The binder covers a patch of helices and loops on an FHA domain-containing protein from Actinomycetota, where leucines and valines lie beside arginines and glutamates. It is a nanobody of 114 residues, with binding loops CDR1, CDR2 and CDR3.

Target: MAPYLDVRKAAGSELFALETDQMTLGSDAANDITVSDRKVSRVHAVLQRYSVGWFLRDLDSTNGTYIKGVRLSSVHQLRHGDEIRVGDTTVVYRDPATISDPHRTLVTEPPPELTRREREVLIVLCRPLLSGGPFVEPASVRQMAKQLHVTEAAIKDHLGNLYRKFEIEGTGERRRLRLANEVLERGALTVAELRDGDAGTAT

Starting design: QVQLVESGGGLVQAGGSLRLSCAASGSISRFLQTGWYRQAPGKQRELVAAIRRLVPIYYADSVKGRFTLSRDNAKNTVYLQMNSLKPEDTAVYYCNVNGSDEYWGQGTQVTVSS

Predicted starting complex, target first:
Amino acid sequence: MAPYLDVRKAAGSELFALETDQMTLGSDAANDITVSDRKVSRVHAVLQRYSVGWFLRDLDSTNGTYIKGVRLSSVHQLRHGDEIRVGDTTVVYRDPATISDPHRTLVTEPPPELTRREREVLIVLCRPLLSGGPFVEPASVRQMAKQLHVTEAAIKDHLGNLYRKFEIEGTGERRRLRLANEVLERGALTVAELRDGDAGTAT
Amino acid sequence: QVQLVESGGGLVQAGGSLRLSCAASGSISRFLQTGWYRQAPGKQRELVAAIRRLVPIYYADSVKGRFTLSRDNAKNTVYLQMNSLKPEDTAVYYCNVNGSDEYWGQGTQVTVSS
Repeated sequence: MAPYLDVRKAAGSELFALETDQMTLGSDAANDITVSDRKVSRVHAVLQRYSVGWFLRDLDSTNGTYIKGVRLSSVHQLRHGDEIRVGDTTVVYRDPATISDPHRTLVTEPPPELTRREREVLIVLCRPLLSGGPFVEPASVRQMAKQLHVTEAAIKDHLGNLYRKFEIEGTGERRRLRLANEVLERGALTVAELRDGDAGTAT
Repeated sequence: QVQLVESGGGLVQAGGSLRLSCAASGSISRFLQTGWYRQAPGKQRELVAAIRRLVPIYYADSVKGRFTLSRDNAKNTVYLQMNSLKPEDTAVYYCNVNGSDEYWGQGTQVTVSS
């Protein structure tokens, strides 16, 4: 039986099964999990499945995401019974199979923690990969500098730090594609972040 | 180090079908793009179909509705089902993966006679 979220409302509970590997939560009807609450951001948080379990990440929401009264500042691995507060709404994570097979998945770990600035740089790097056209190319240093209103030298410095953080090997121009590949494979960015570009500003 | 081996090419009459297979020596699910290119004599190589991360499967306009790309991650194999084949589909078809590195197969000839 799949894990699910129990969204607690005054009129009762609404249950959402976690059946895809990435699910958004927010007040906008386009989310996978819609929370009708004026203090909840349009795209407030994301739940992502990794080999070791389900993780919750706040998408720079206006009022924050809380577990047991503590505001999340980083990605949090969900455990059965975790009570998540967004706005005035309580959401409970339920995992009927709380004992996992330790050999079920061994390959994918959550990505490194990212600062807001690092996330902005990666969004600009990866966004061209969503074009749907015949080419698979991340943004160039020049394009990134233009979009972020900084120098190419500043972009190169940001990329250098990200290459170290994501342990990207090699030299030369393929490093940007390797970084983009690693970022997307490990789920460091969501489709919502890549398409919206500023997921934390809508409340 | 991933080796890609194509199979399933050959000669077929217009309106017929072929299924191309690309067997990989290692995991291909981690690449940003996995798919097929083709190159006809005197033309540039073109992307035919690709599985990409976070977006729908890409198909060139000339093959939409006729070709279907699929992947079996347990077998590290990519398939291109080609239906309603036309003489203009005649080309060498190449399996490709791209991401951390880029790898190509040797190519398999598809010839569609009228």

Numbering runs sequentially along each chain, following no antibody scheme. Nothing here is measured: all structures and effects on binding are computed. Each mutant is made from the running best, initially the starting design, and replaced residues are always the binder's.

## Mutant 1

Q: In CDR2, R52 hydrogen-bonds to the backbone of target G133, and L54 rests against target L130, L184 and V191. In CDR3, the G99 backbone bonds to target R174. Could R52→K/L54→Y/G99→A cost the binder some grip?

A: Yes, the predicted grip loosens greatly. No reliable pose emerges, and the loss cannot be assigned to one replacement.

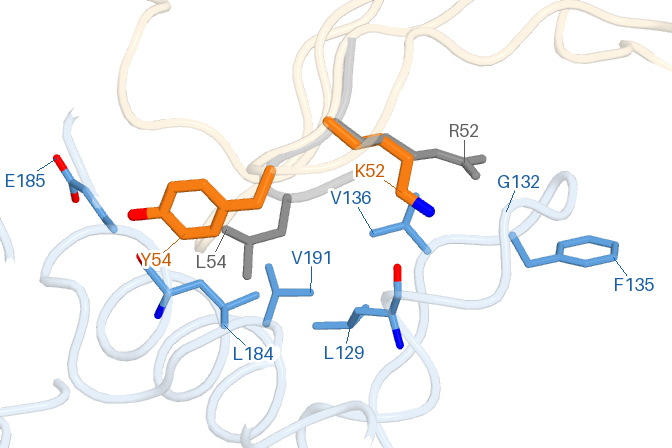
L54→Y and R52→K laid onto the earlier pose near target V136, L184 and V191, with old side chains gray, new ones orange and target residues blue. In every panel, a dashed line is a polar contact in that particular model; the description keeps to bonds found in a majority of the models.

## Mutant 2

Q: The backbone of S100, in CDR3, hydrogen-bonds to target R178. How does S100→L alter the interaction?

A: The modelled interaction is diminished, and the pose becomes uncertain. A branched, wholly nonpolar side chain may suit this charged area poorly.

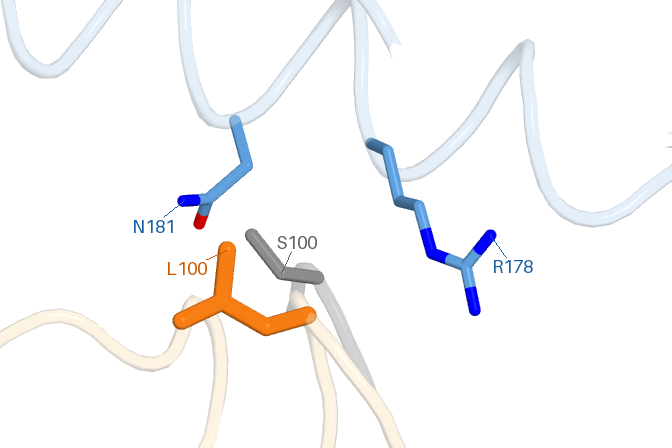
S100→L beside target R178 and N181.

## Mutant 3

Q: E102, in CDR3, only grazes target R174. How would you characterise the impact of E102→Q on the bound state?

A: The computed bound state is strongly destabilised, with no dependable pose. So faint a contact hardly explains this, though losing a negative charge near the arginine may contribute.

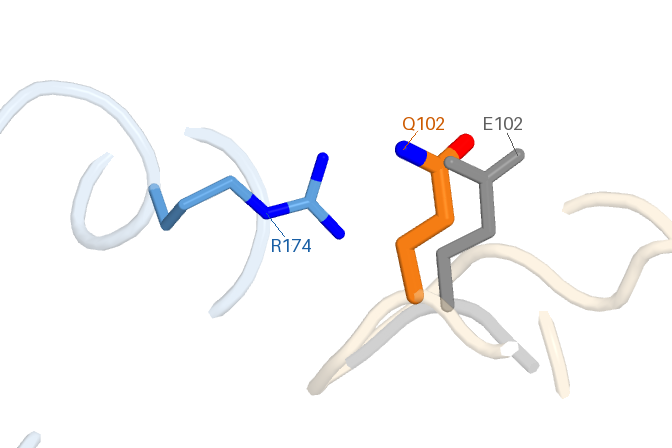
E102→Q near target R174.

## Mutant 4

Q: L54 meets target L130, L184 and V191; Y58, also in CDR2, brushes target G132, G133 and P134; E102 skims target R174. Does L54→V/Y58→R/E102→K reduce binding?

A: Yes, predicted binding falls sharply, leaving no trustworthy pose. Lysine could repel target R174, but its effect is not isolated.

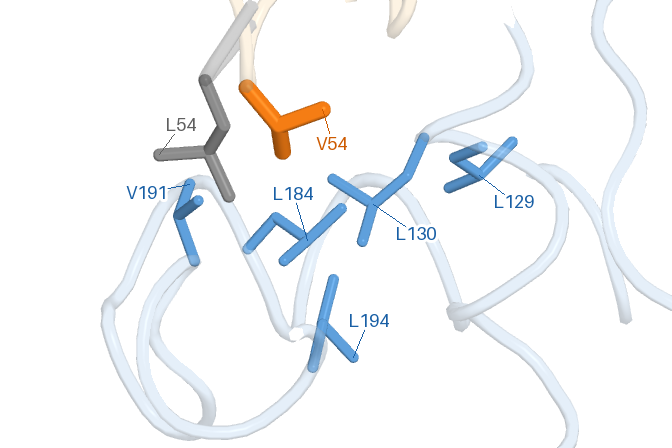
L54→V among target L130, L184 and V191.

## Mutant 5

Q: L32, in CDR1, lies against target V136, L177, N181 and L184, its backbone hydrogen-bonded to N181. Could L32→F weaken the interaction?

A: Unlikely; it is predicted to strengthen it, and this mutant becomes the running best. F32 keeps the backbone bond and now packs against target L129 and V136. Binder R52 also takes over from binder Q33 in touching V136. The flat ring probably fits this nonpolar spot better.

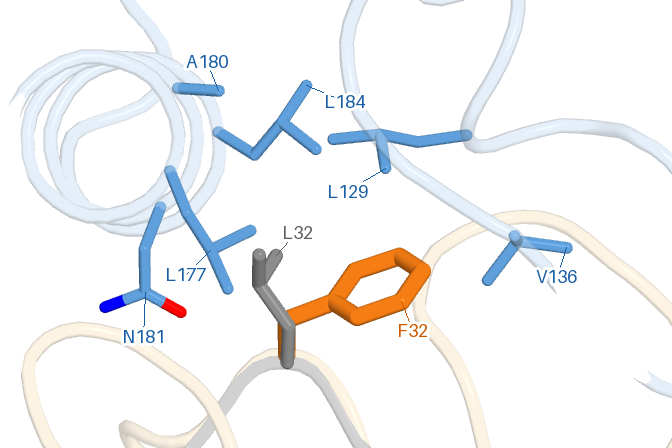
L32→F with target L129, V136, L177, N181 and L184.

## Mutant 6

Q: E102 still makes only glancing contact with target R174. How should E102→D rank against the running best?

A: Far below it in predicted binding, without a credible pose. Aspartate keeps the charge but is one carbon shorter. Since glutamine also fares badly, the position seems to need both reach and negative charge.

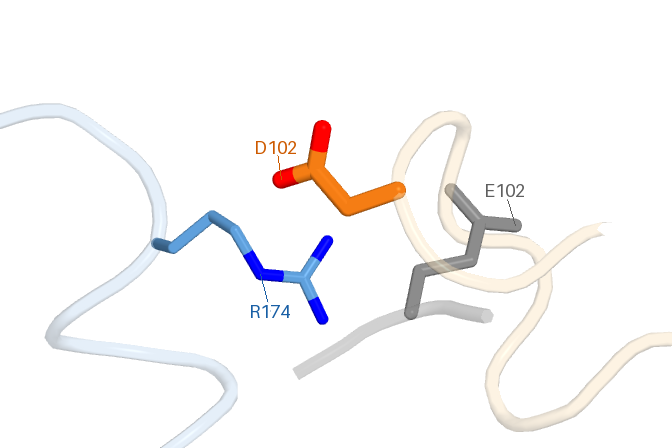
E102→D laid onto the earlier pose near target R174.

## Mutant 7

Q: N98, in CDR3, hydrogen-bonds to target R174. Could N98→R cost the binder some grip?

A: Yes, the modelled grip loosens. R98 instead bonds to the backbone of target V136 and forms a salt bridge with target E137, while binder S100 trades its backbone bond to target R178 for packing. The new links apparently do not repay those lost with the two arginines.

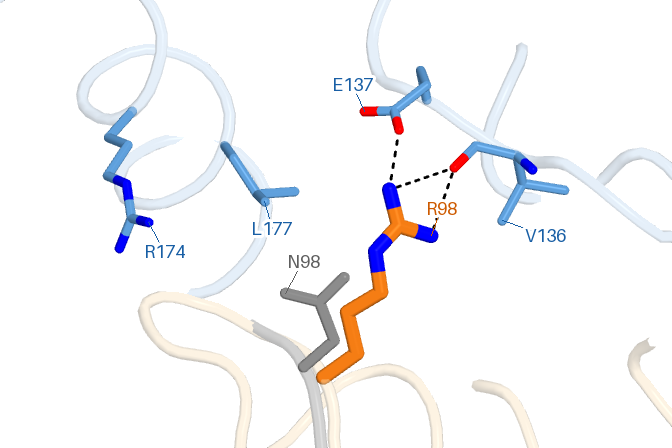
N98→R with target V136, E137, R174 and L177.

## Mutant 8

Q: L54 touches target L130 and V191, the G99 backbone bonds to target R174, and D101, in CDR3, forms a salt bridge with target R178. How does L54→V/G99→Y/D101→Y alter the interaction?

A: The predicted interaction is greatly diminished, and the pose is unresolved. Less reach at 54, less flexibility at 99 and the missing charge at 101 could each contribute.

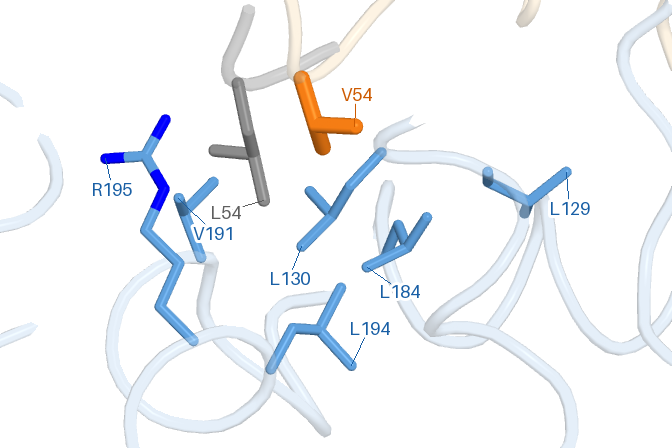
L54→V near target L130, L184, V191 and R195.

## Mutant 9

Q: F31, in CDR1, lightly brushes target N181. What impact does F31→L have on the bound state?

A: The computed bound state is heavily destabilised, with no reliable pose. The contacts do not explain this; perhaps the ring supports the loop's shape.

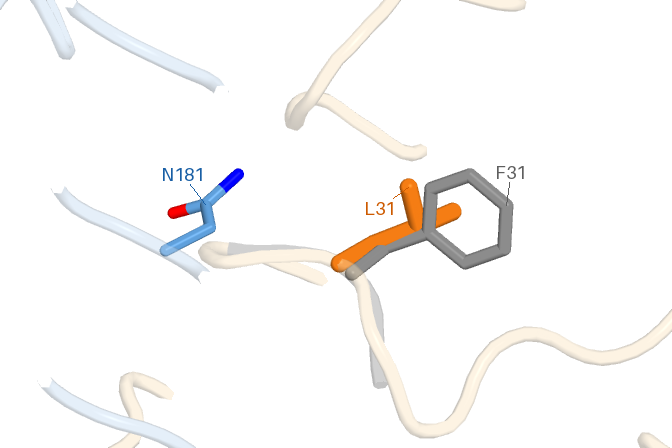
F31→L beside target N181.

## Mutant 10

Q: R30, in CDR1, lies against target E185 in a salt bridge, its backbone bonded to target N181. In CDR2, R53 touches target L184 and E185, and L54 target L130 and V191. Does R30→H/R53→W/L54→F reduce binding?

A: No, predicted binding increases greatly, and all three replacements join the running best. H30 keeps the backbone bond and packing, and hydrogen-bonds to target E185. W53 covers target N181, L184 and E185. F54 meets target L130, L184, V191 and L194, and its backbone bonds to target R195. Broad rings plausibly bury more nonpolar surface, though this mutant cannot apportion the credit.

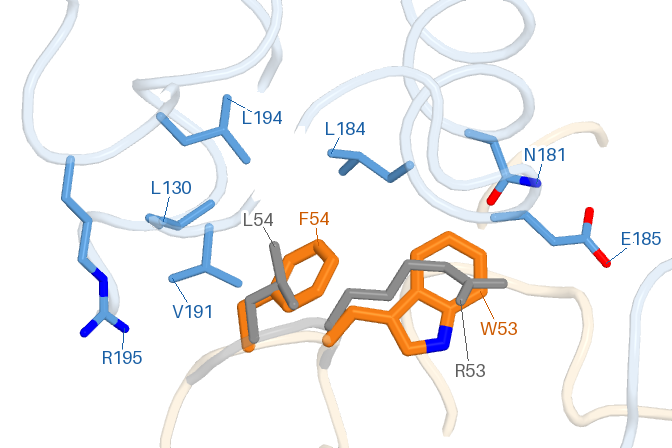
L54→F and R53→W with target L130, N181, L184, E185 and V191.

## Mutant 11

Q: T34, in CDR1, has no lasting contact with the target. Could T34→K weaken the interaction?

A: Unlikely; it is expected to stay similar. The pose moves, but lysine finds no steady partner either, which probably explains the indifference. The running best keeps T34.

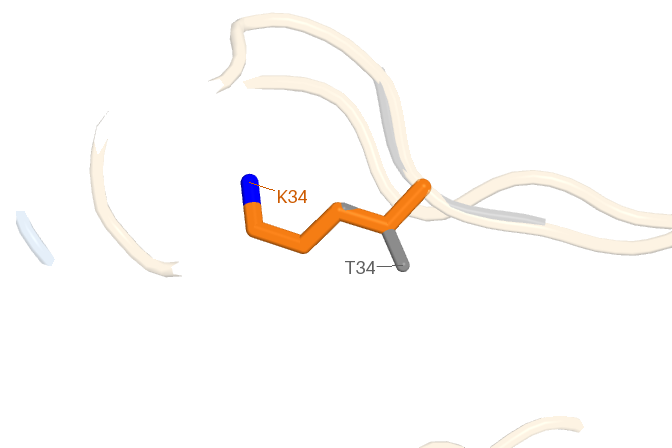
T34→K, with the old binder laid onto the new pose and no target residue close enough to draw.

## Mutant 12

Q: D101 pairs its charge with target R178. How should D101→W rank against the running best?

A: Below it in predicted binding. W101 leans on target R178 and makes a backbone bond to target R174, but the salt bridge disappears, as does one the running best has between binder E102 and R174. Packing seems a poor exchange for charge pairing here.

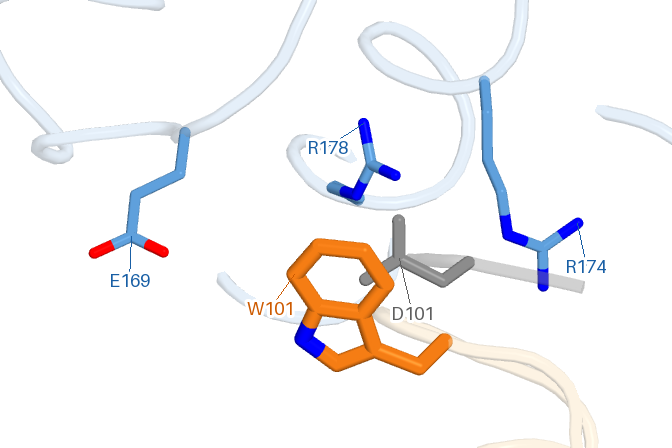
D101→W with target E169, R174 and R178.

## Mutant 13

Q: S100 now hydrogen-bonds to target N181 and, through its backbone, to target R178. Could S100→Y cost the binder some grip?

A: No, the predicted grip tightens, making this the running best. In a shifted pose, Y100 lies against target R178 and E182 and bonds to the backbone of target E169, while its own backbone bonds to target R174 and R178. Unlike leucine, tyrosine offers a flat face and a polar tip, which may suit these charged surroundings.

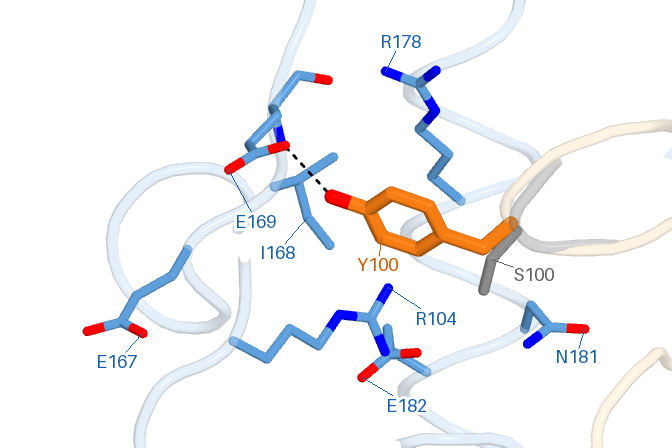
S100→Y near target E169, R178 and E182, with the old binder laid onto the new pose.

## Mutant 14

Q: N98 retains its hydrogen bond to target R174. How does N98→L alter the interaction?

A: The computed interaction is diminished. The binder shifts, and L98 rests on target L177 without that bond. Arginine and leucine both forfeit it, suggesting that the small polar amide matters.

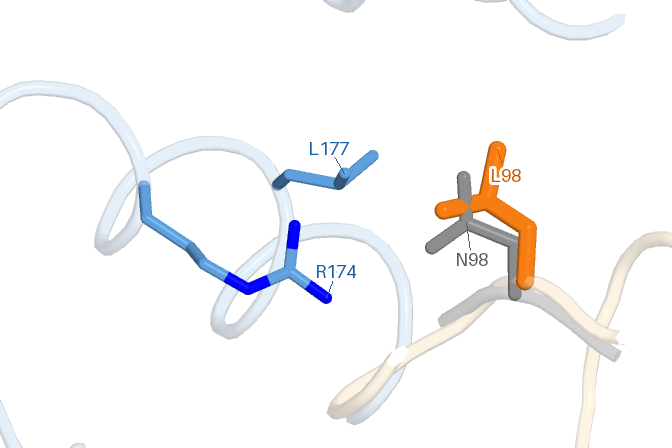
N98→L beside target R174 and L177.

## Mutant 15

Q: H30 bonds to target N181 and E185; F54 engages target L130, L184, V191 and R195; Y100 contacts target E169, R174, R178 and E182. How would you characterise the impact of H30→S/F54→L/Y100→S on the bound state?

A: The modelled bound state is severely destabilised. S30 and S100 keep only backbone bonds, to target N181 and R178 respectively. L54 touches target Y50, L130, L184 and V191 but lacks the bond to R195. Mutant 13 suggests that removing the tyrosine explains part of the loss.

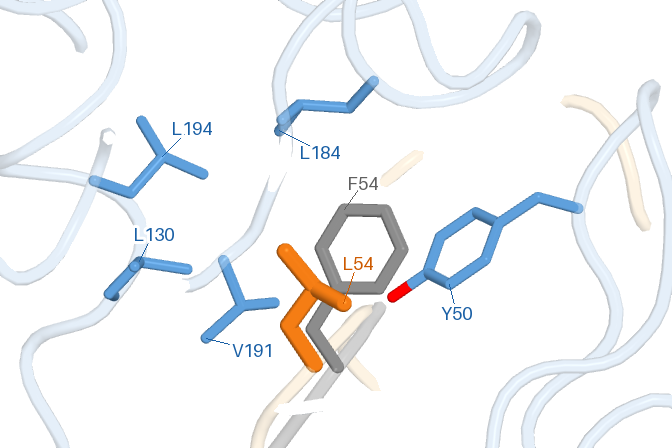
F54→L near target Y50, L130, L184 and V191, with the old binder laid onto the new pose.

## Mutant 16

Q: W53 spreads over target N181, L184 and E185. Does W53→H reduce binding?

A: Yes, predicted binding drops. The pose moves, and H53 touches target L184 and hydrogen-bonds to target E185. That bond apparently cannot make up for the broader coverage of tryptophan.

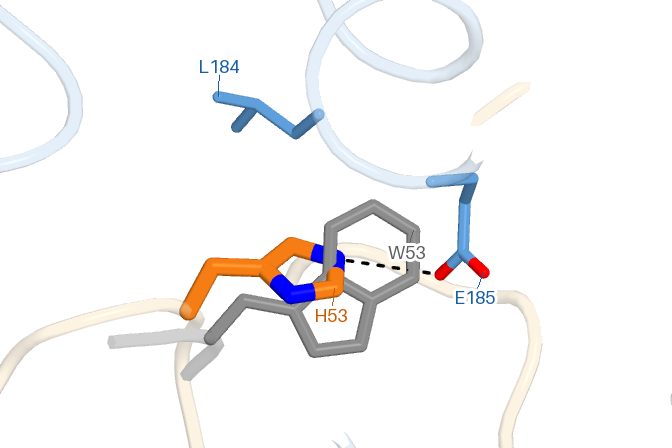
W53→H near target L184 and E185, with the old binder laid onto the new pose.

## What the target favors

The overall best is mutant 13, which carries R30→H/L32→F/R53→W/L54→F/S100→Y and is predicted to bind far better than the start.

Its sequence: QVQLVESGGGLVQAGGSLRLSCAASGSISHFFQTGWYRQAPGKQRELVAAIRWFVPIYYADSVKGRFTLSRDNAKNTVYLQMNSLKPEDTAVYYCNVNGYDEYWGQGTQVTVSS

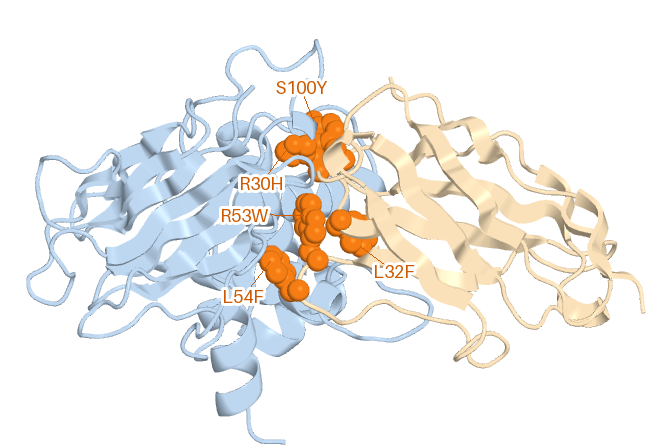
The whole final complex, with the target pale blue, the binder pale orange and side chains that differ from the start as orange spheres.

The predictions favor aromatic side chains over the target's nonpolar patch: binder F32 against target L129 and V136, W53 across target L184 and its neighbours, and F54 against target L130, L184 and V191. F54 and H30, which bonds to target E185, are supported only in combination with other replacements. Binder L47, R52, V55 and Y58 complete the contacts along target L130 to V136.

Around target R174 and R178, the predictions favor a polar, acidic CDR3: asparagine at 98, tyrosine at 100, aspartate at 101 and glutamate at 102, with a backbone bond from G99. They argue against leucine at 98 or 100, arginine at 98, trading the acid at 101 for bulk, and shrinking the ring at 53. They also favor preserving binder F31 and E102, where even conservative replacements are costly despite little visible contact.